Designing a minibinder against a bacterial aminoglycoside phosphotransferase domain-containing protein

The target is a bacterial aminoglycoside phosphotransferase domain-containing protein.

Target sequence: MAHYIHSARGIDPIPERAVTFHPHSFCDAAGRLFRWNGQLYRGIRPDWTPFFTGLFHNGVIRRLIDQGLLIETELTSLAIDGYEMVVHHRDVPFPSYPEEWCTAMLKDAALTILKLLTELAQCGLTLKDAHPWNVLFDASKPVYVGGLQMEWL

Starting binder: MKKYFIVLRLDFEANLGVPITLFLPLGLSEKSEEAAKKRGKKKEIEDEDFPYPVEAEIIEAESEEELNEILEEPREELRKALRSVAEKLAQ

Here is the predicted structure of the unmutated complex.
């Protein structure tokens, strides 16, 4: 006699028509960025779910957030078609672009990227693309928002 | 039609003396190399409290996609350098 265990987690499916996918996020190897109810989320591709589940559970992501290097990111109970793992990202309200940064902002962004890369390397990790456009300024504080582009070094 | 992209080059020395070069594309381009050099020079970091040299590199490419392809080789060199740092720290 088969014994079935039903998930205790309530999965709240999001209707596809209620979300807006970012135009270029479909090509992201790890997942797709979308907005729902004014909040920013990312669906993690099944291929990458074990990797990121490990990073959330082993404390790497929490440590980087606590160091101020990575934007606040947390697991959710949400699901969307094709993605069983959905994370929430804190949104930065006024994104700036590297072309408009003054010298002090360029310095701070570069330091943030360098610190993040060296911290990840100590964990055997790296970033797929350490691009300046993945740095946003939350008020005057730089923070990396492309953290789910992590991979094994 | 080619463009001249402005990319910042940061040279630093990671733990245990491992040299690291990071290329930071700024999303800026010009139609002429002269204009790109002039604009790039204004983006160089001249802050004496910043210990790493930051210089503008001008890279000829027809698109952001081609620029990203050109930058993949430096990214792989960066990964190799970071692996060296990680291996030395594990000792």
């Amino acid at each position: 006699m088969a014994h079935y265990i039903h998930s205790a987690r309530g999965i709240d499916p999001i209707p596809e028509r209620a979300v807006t996918f970012h135009p270029h996020s479909f090509c992201d190897a790890a997942g797709r960025l979308f907005r729902w109810n004014g909040q920013l989320y990312r669906g993690i591709r099944p291929d990458w779910t074990p990797f990121f589940t490990g990073l959330f559970h082993n404390g790497v992501i929490r440590r980087l957030i606590d160091q101020g290097l990575l934007i606040e990111t947390e697991l959710t109970s949400l699901a969307i078609d094709g993605y069983e793992m959905v994370v929430h990202h804190r949104d930065v309200p006024f994104p700036s672009y590297p072309e408009e940064w003054c010298t002090a902002m360029l310095k701070d962004a570069a330091l943030t990227i360098l610190k993040l890369l060296t911290e990840l390397a100590q964990c055997g990790l790296t970033l797929k693309d350490a691009h300046p456009w993945n740095v946003l300024f939350d008020a005057s504080k730089p923070v990396y928002v492309g953290g789910l582009q992590m991979e094994w070094l | 039609m080619k463009k001249y992209f402005i990319v910042l080059r940061l040279d630093f020395e990671a733990n245990l003396g491992v040299p690291i070069t990071l290329f930071l594309p700024l999303g800026l381009s010009e139609k002429s190399e002269e204009a790109a050099k002039k604009r790039g020079k204004k983006k160089e970091i001249e802050d004496e409290d910043f210990p790493y040299p930051v210089e503008a590199e001008i890279i000829e490419a027809e698109s952001e996609e081609e620029l990203n392809e050109i930058l993949e080789e430096p990214r792989e060199e960066l990964r190799k350098a970071l692996r060296s740092v990680a291996e030395k720290l594990a000792q």

All structures and binding effects described here are computed predictions, not measurements.

Do the binder substitutions Leu24 to Gly, Leu28 to Lys and Ile45 to Val favour or disfavour binding? On the target, Leu24 touches Ala110 and Pro132, Leu28 touches Glu99, and Ile45 touches Thr103, Leu106 and Lys107.

Prediction: They strongly disfavour it, so the starting design remains the running best. The variant cannot be placed reliably on the target. Removing so much hydrophobic surface at once is a plausible cause.

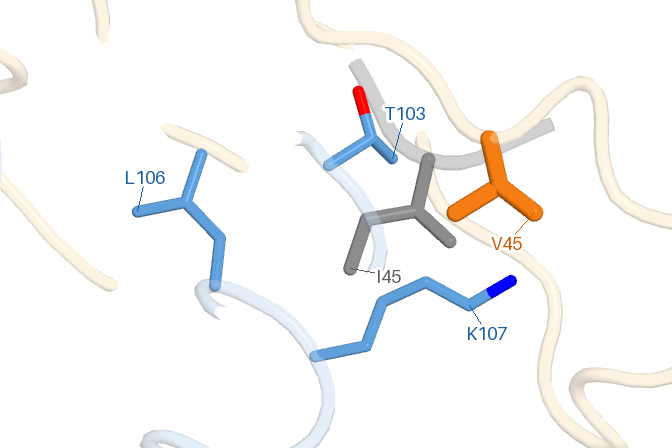
Ile45 to Val, with the old side chain gray, the new one orange, and target Thr103, Leu106 and Lys107 blue. Dashes in these pictures mark polar contacts in a single prediction; only those that persist from model to model count as bonds in the text.

If Phe12 to Asp, Leu24 to Phe and Glu46 to Leu were the only differences from the running best, would binding remain the same? Phe12 rests on target Leu114 and Leu24 on target Ala110 and Pro132, while Glu46 has no lasting contact.

Prediction: Yes, roughly, and the variant is not kept. Asp12 only grazes target Leu114, but Phe24 adds target Ile113, and binder Asp49 forms a salt bridge with target Lys107. Gains and losses may cancel.

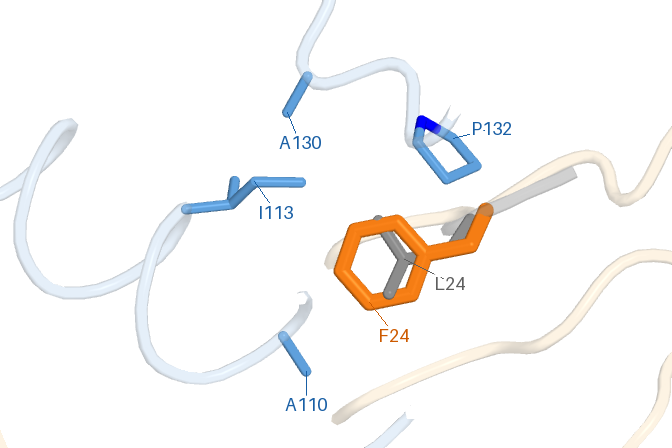
Leu24 to Phe beside target Ala110, Ile113 and Pro132.

Do Leu24 to Val, Pro25 to Leu and Phe50 to Glu improve binding, or are they a liability? Leu24 and Pro25 together cover target Ala110, His131 and Pro132, and Phe50 lies against target Lys107 and Leu111.

Prediction: They are a serious liability. Val24 loses target Ala110, and Leu25 loses target Pro132 while gaining a backbone hydrogen bond to His131. Glu50 trades target Leu111 for a salt bridge with Lys107, which binder Asp47 gives up. The new polar contacts apparently cannot repay the lost packing.

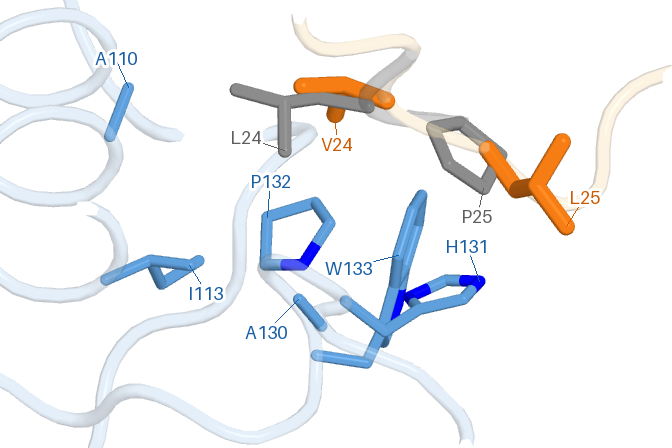
Pro25 to Leu and Leu24 to Val near target Ala110, His131 and Pro132.

Which is predicted to bind more strongly, the running best or a variant with Leu26 to Asn, Glu46 to His and Arg83 to Phe? Leu26 skims target Pro98, Glu99, Leu106 and Trp133, Glu46 has no stable partner, and Arg83 touches target Leu153 and hydrogen-bonds to its backbone.

Prediction: The running best, by far. No dependable complex emerges for the variant, so contacts cannot show which substitution is responsible.

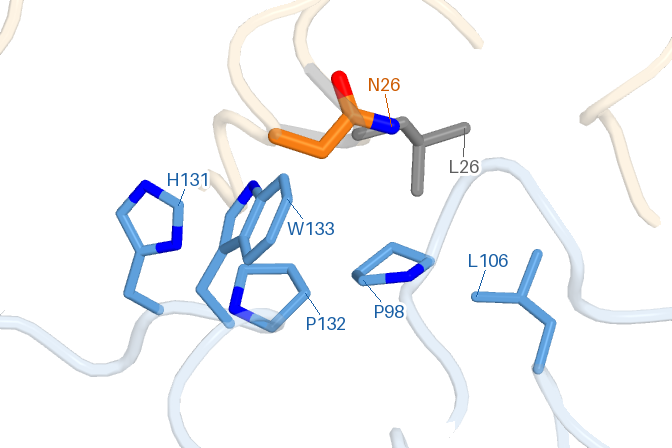
Leu26 to Asn near target Pro98, Leu106 and Trp133.

Does Glu64 to Tyr favour or disfavour binding? Glu64, in the binder's second helix, makes no consistent contact with the target.

Prediction: It does neither and is left out. Tyr64 hydrogen-bonds to target His131, but this may merely replace similar bonds to water.

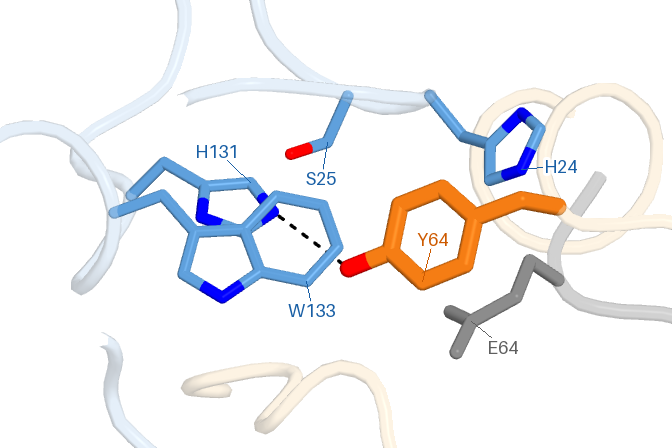
Glu64 to Tyr with target His131 and Trp133.

Would binding stay the same with only Leu28 to Lys, Lys43 to Ala and Ile45 to Glu? Leu28 touches target Glu99, Lys43 touches target Leu106 and hydrogen-bonds to the backbone of Glu99 and Trp101, and Ile45 covers target Thr103, Leu106 and Lys107.

Prediction: Yes, about the same, and the running best stands. Lys28 keeps target Glu99, Ala43 meets target Thr103 and bonds through its backbone to Lys107, and Glu45 disengages. The binder shifts, and fresh packing on target Ala110 and Leu114 may offset the losses.

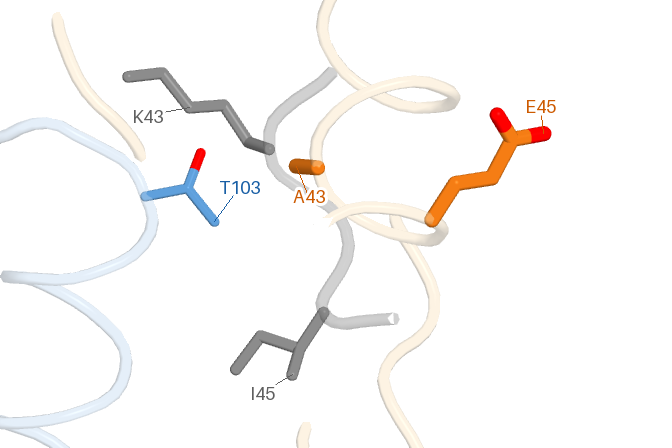
Lys43 to Ala and Ile45 to Glu near target Thr103, with the old binder overlaid on the new pose.

Does Arg83 to Ile improve binding, or is it a liability? From the second helix, Arg83 lies against target Leu153 and hydrogen-bonds to its backbone.

Prediction: It is a liability. Ile83 still touches target Leu153, but its side chain cannot hydrogen-bond, which probably contributes. Binder Arg79 also moves its bond from the backbone of target Lys128 to that of Trp152.

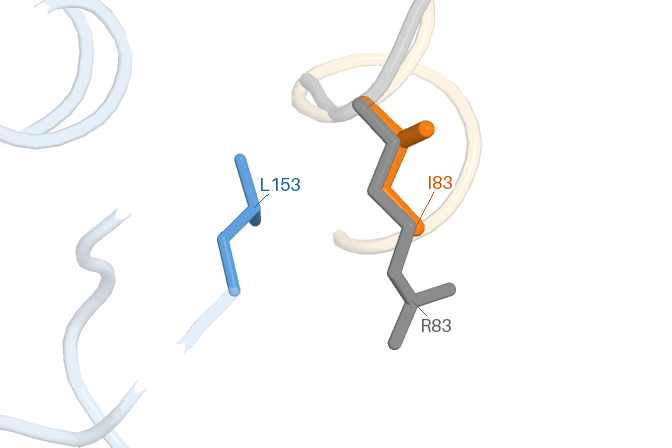
Arg83 to Ile beside target Leu153.

How does Leu89 to Ile rank against the running best? Leu89, near the end of the second helix, touches target Gln122.

Prediction: They look equivalent, and leucine stays. Ile89 makes the same contact, suggesting that side-chain branching matters little here.

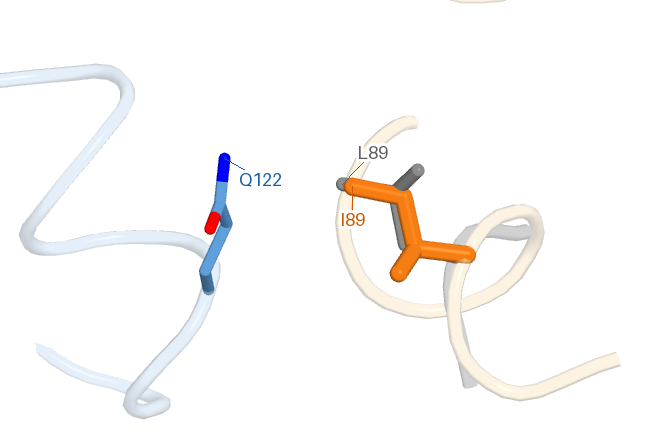
Leu89 to Ile beside target Gln122.

Do Lys43 to Arg, Phe50 to Tyr and Leu82 to Phe favour or disfavour binding? Lys43 engages target Glu99, Trp101 and Leu106, Phe50 touches target Lys107 and Leu111, and Leu82 touches target Leu117, Ala121 and Leu153.

Prediction: They do neither, and none is kept. Arg43 preserves the bonds to the target backbone but loses Leu106, Tyr50 loses target Leu111, and Phe82 adds target Thr118. These fairly conservative changes may balance out.

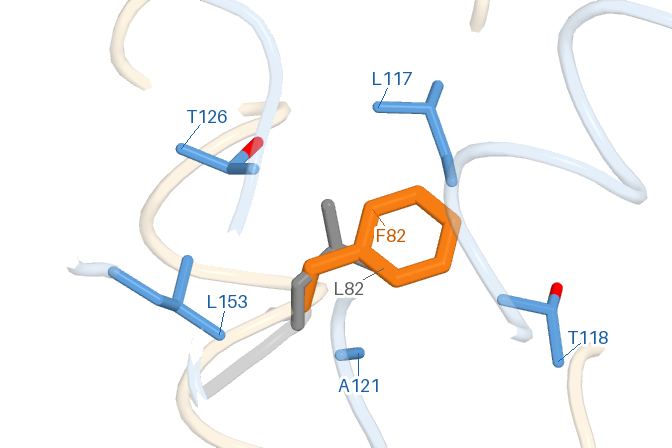
Leu82 to Phe among target Leu117, Thr118, Ala121 and Leu153.

If Leu24 to Asp, Glu64 to Asp and Arg75 to Tyr were the only changes, would binding remain the same? Leu24 sits on target Ala110 and Pro132, Glu64 lacks a regular partner, and Arg75 forms a salt bridge with target Asp129.

Prediction: No, it is expected to fall sharply. The variant finds no convincing position on the target. Placing a charge against a nonpolar patch and removing a salt bridge could both contribute.

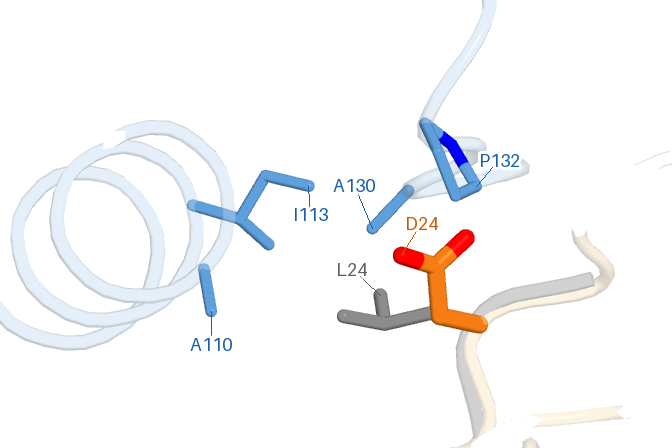
Leu24 to Asp, overlaid on the earlier pose, near target Ala110, Ile113 and Pro132.

Are Leu22 to Gln, Leu24 to Trp and Leu82 to Ala an improvement or a liability? Leu22 touches target Ile113 and Leu114, Leu24 target Ala110 and Pro132, and Leu82 target Leu117, Ala121 and Leu153.

Prediction: They are a major liability. The bound arrangement is uncertain, but polar glutamine, bulky tryptophan and small alanine might each fit these hydrophobic sites poorly.

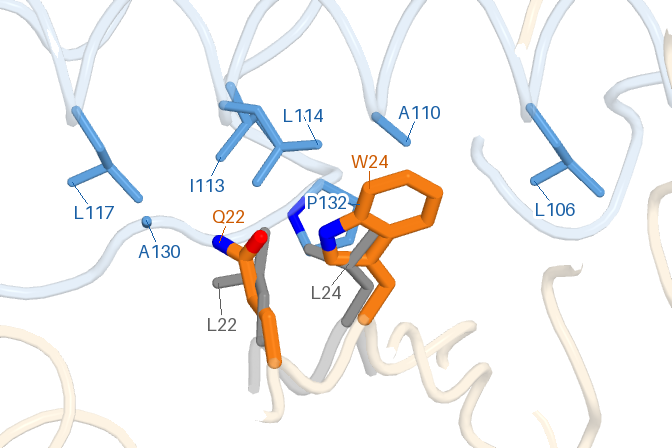
Leu24 to Trp and Leu22 to Gln, overlaid on the earlier pose, near target Ala110, Ile113 and Leu114.

Which is expected to bind more strongly, Val85 to Leu or the running best? Val85, in the second helix, has no persistent contact with the target.

Prediction: The variant is computed to be stronger and becomes the running best. Leu85 reaches target Thr118, so the longer side chain probably fills a gap that valine leaves open.

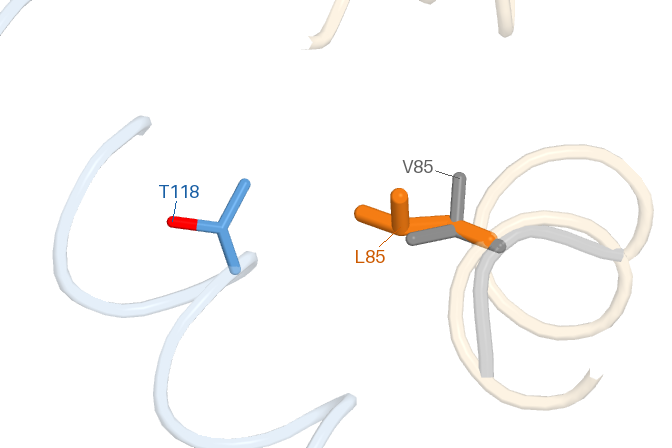
Val85 to Leu beside target Thr118.

Do Leu22 to Phe, Leu26 to Phe and Gly27 to Tyr favour or disfavour binding? Leu22 contacts target Ile113 and Leu114. In the following loop, Leu26 brushes target Pro98, Glu99, Leu106 and Trp133, and Gly27 grazes that same tryptophan.

Prediction: They strongly disfavour it. Phe22 keeps its partners, Phe26 settles on target Pro98 and Tyr27 remains marginal. However, the binder moves, and its Leu8, Leu24 and Pro25 lose packing, perhaps because the added rings crowd the interface.

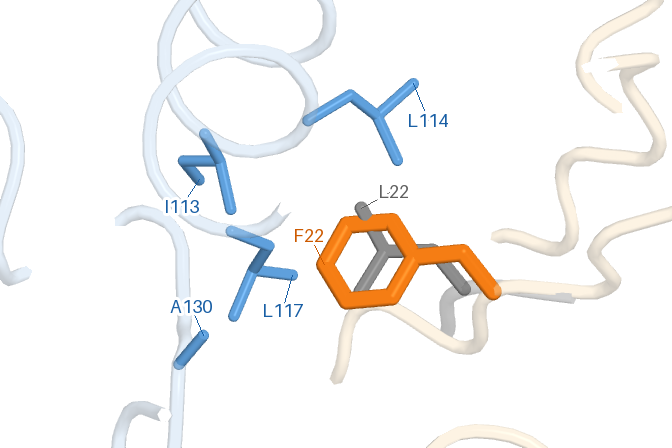
Leu22 to Phe near target Ile113, Leu114 and Leu117.

Would binding remain the same with just Ala14 to Thr, Asn15 to Lys and Lys43 to Leu? Ala14 and Asn15 make no lasting contacts, while Lys43, in the first helix, now hydrogen-bonds to the backbone of target Trp101.

Prediction: No, it is expected to increase, and all three join Leu85 in the running best. Thr14 lightly touches target Ala121 and Gln122, Lys15 bonds through its backbone to target Gln122, and Leu43 rests on target Leu106. The binder shifts, moving Phe12 from target Leu114 to Thr118 and Ala121. The new seating may explain the gain, though no single substitution can be credited.

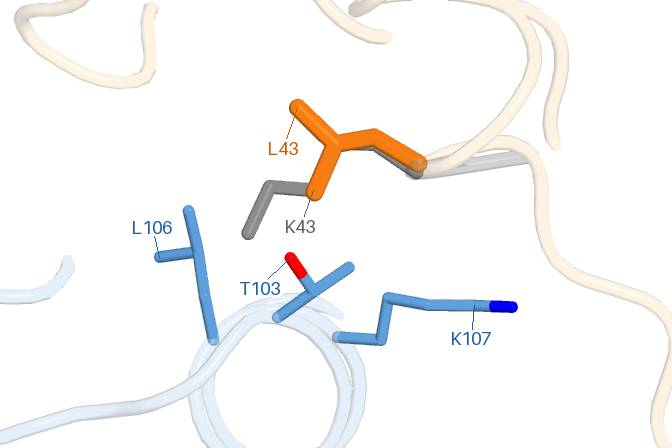
Lys43 to Leu near target Thr103, Leu106 and Lys107, with the old binder overlaid on the new pose.

Does Phe12 to Arg improve binding, or is it a liability? Phe12, on the first strand, lies against target Thr118 and Ala121.

Prediction: Neither; it is neutral, and phenylalanine stays. Arg12 retains only target Thr118, which binder Phe50 stops touching. Arginine's long aliphatic stem may partly stand in for the ring.

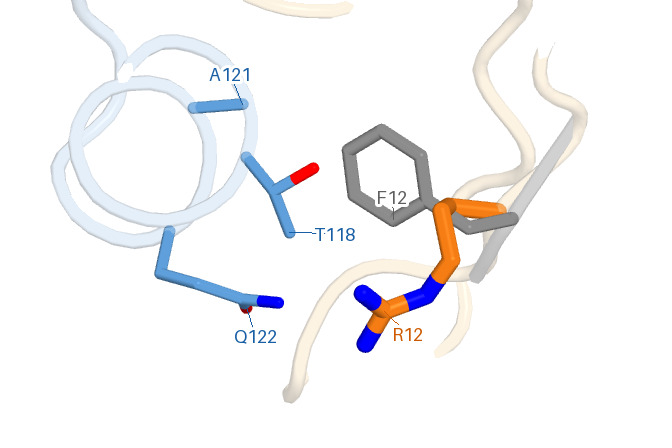
Phe12 to Arg near target Thr118, Ala121 and Gln122.

How does Leu82 to Phe, on its own, rank against the running best? Leu82 now sits among target Ala121, Gly124, Thr126 and Leu153.

Prediction: The running best is expected to bind more strongly. Phe82 adds target Leu125, but binder Arg75 loses its bond to the backbone of target Leu127. The ring, tolerated earlier alongside other substitutions, may be too bulky for the shifted arrangement.

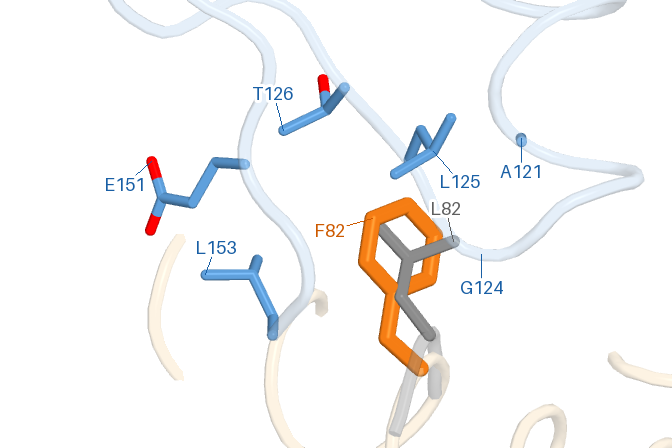
Leu82 to Phe among target Ala121, Gly124, Leu125, Thr126 and Leu153.

Do Leu22 to Phe, Leu26 to Ala and Lys42 to Arg favour or disfavour binding? Leu22 touches target Leu114 and Leu117, Leu26 skims target Ala110, Pro132 and Trp133, and the Lys42 backbone hydrogen-bonds to target Lys107.

Prediction: They disfavour it. Phe22 exchanges target Leu114 for Thr118, Ala26 only grazes target Leu106, and Arg42 keeps the bond. Binder Leu78 also loses target Thr126. Poorer packing is a likely cause, though the effects cannot be separated.

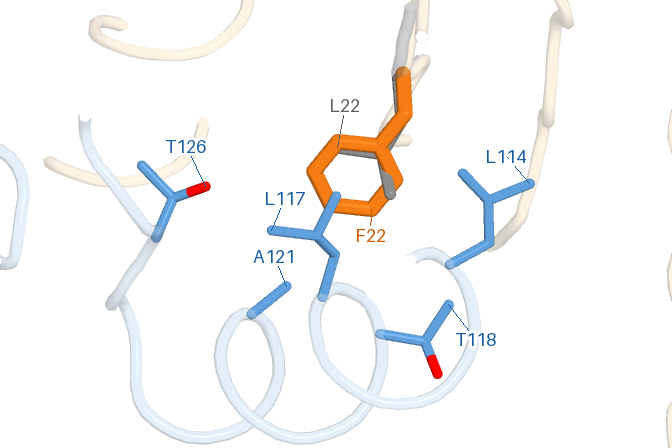
Leu22 to Phe near target Leu114, Leu117 and Thr118.

If Lys42 to Thr were the only difference, would binding remain the same? Lys42, in the first helix, bonds through its backbone to target Lys107.

Prediction: Yes, essentially, and lysine stays. Thr42 makes the same bond, presumably because it does not depend on the side chain.

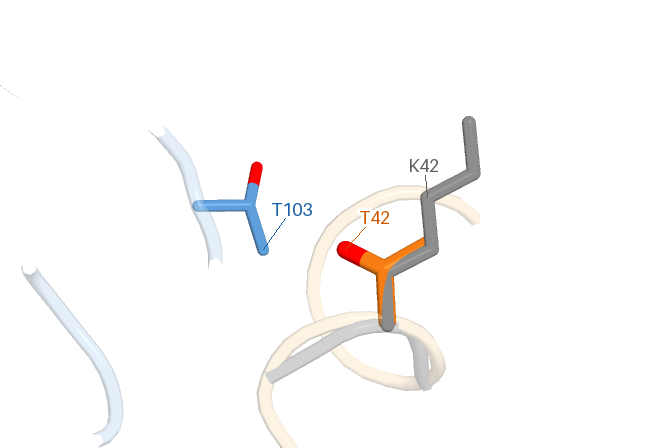
Lys42 to Thr near target Thr103.

The overall best design carries Ala14 to Thr, Asn15 to Lys, Lys43 to Leu and Val85 to Leu. Its interface is confidently modelled, and it is predicted to bind far better than the start.

Final binder: MKKYFIVLRLDFETKLGVPITLFLPLGLSEKSEEAAKKRGKKLEIEDEDFPYPVEAEIIEAESEEELNEILEEPREELRKALRSLAEKLAQ

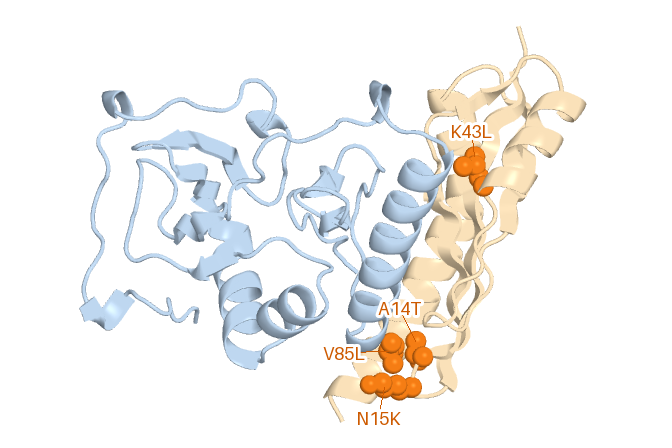
The final complex, with the target pale blue, the binder pale orange and the substituted side chains as orange spheres.

For this target, the predictions favour hydrophobic coverage of the helical face from Leu106 to Ala121. Binder Leu28 and Leu43 cover target Leu106, and binder Ile45 and Phe50 meet target Leu111. Binder Leu10, Leu22 and Leu24 gather around target Leu114. On the binder's second helix, leucine is preferred to valine at position 85 and, in the final arrangement, to phenylalanine at 82.

Polar contacts flank this surface. Binder Arg75 and Arg79 form salt bridges with target Glu151, and arginine is favoured over isoleucine at binder position 83, beside target Leu153. The binder's backbone bonds to target Lys107 and Gln122, while its positions 12, 42, 64 and 89 tolerate the single substitutions tried.

The predictions argue against combinations that shrink the leucines at binder positions 22 and 24, make them polar, or load that strand and its loop with large rings. That evidence comes from grouped substitutions, and one group containing Phe24 is tolerated. Overall, the predictions favour nonpolar side chains long enough to reach the target without disturbing neighbouring contacts.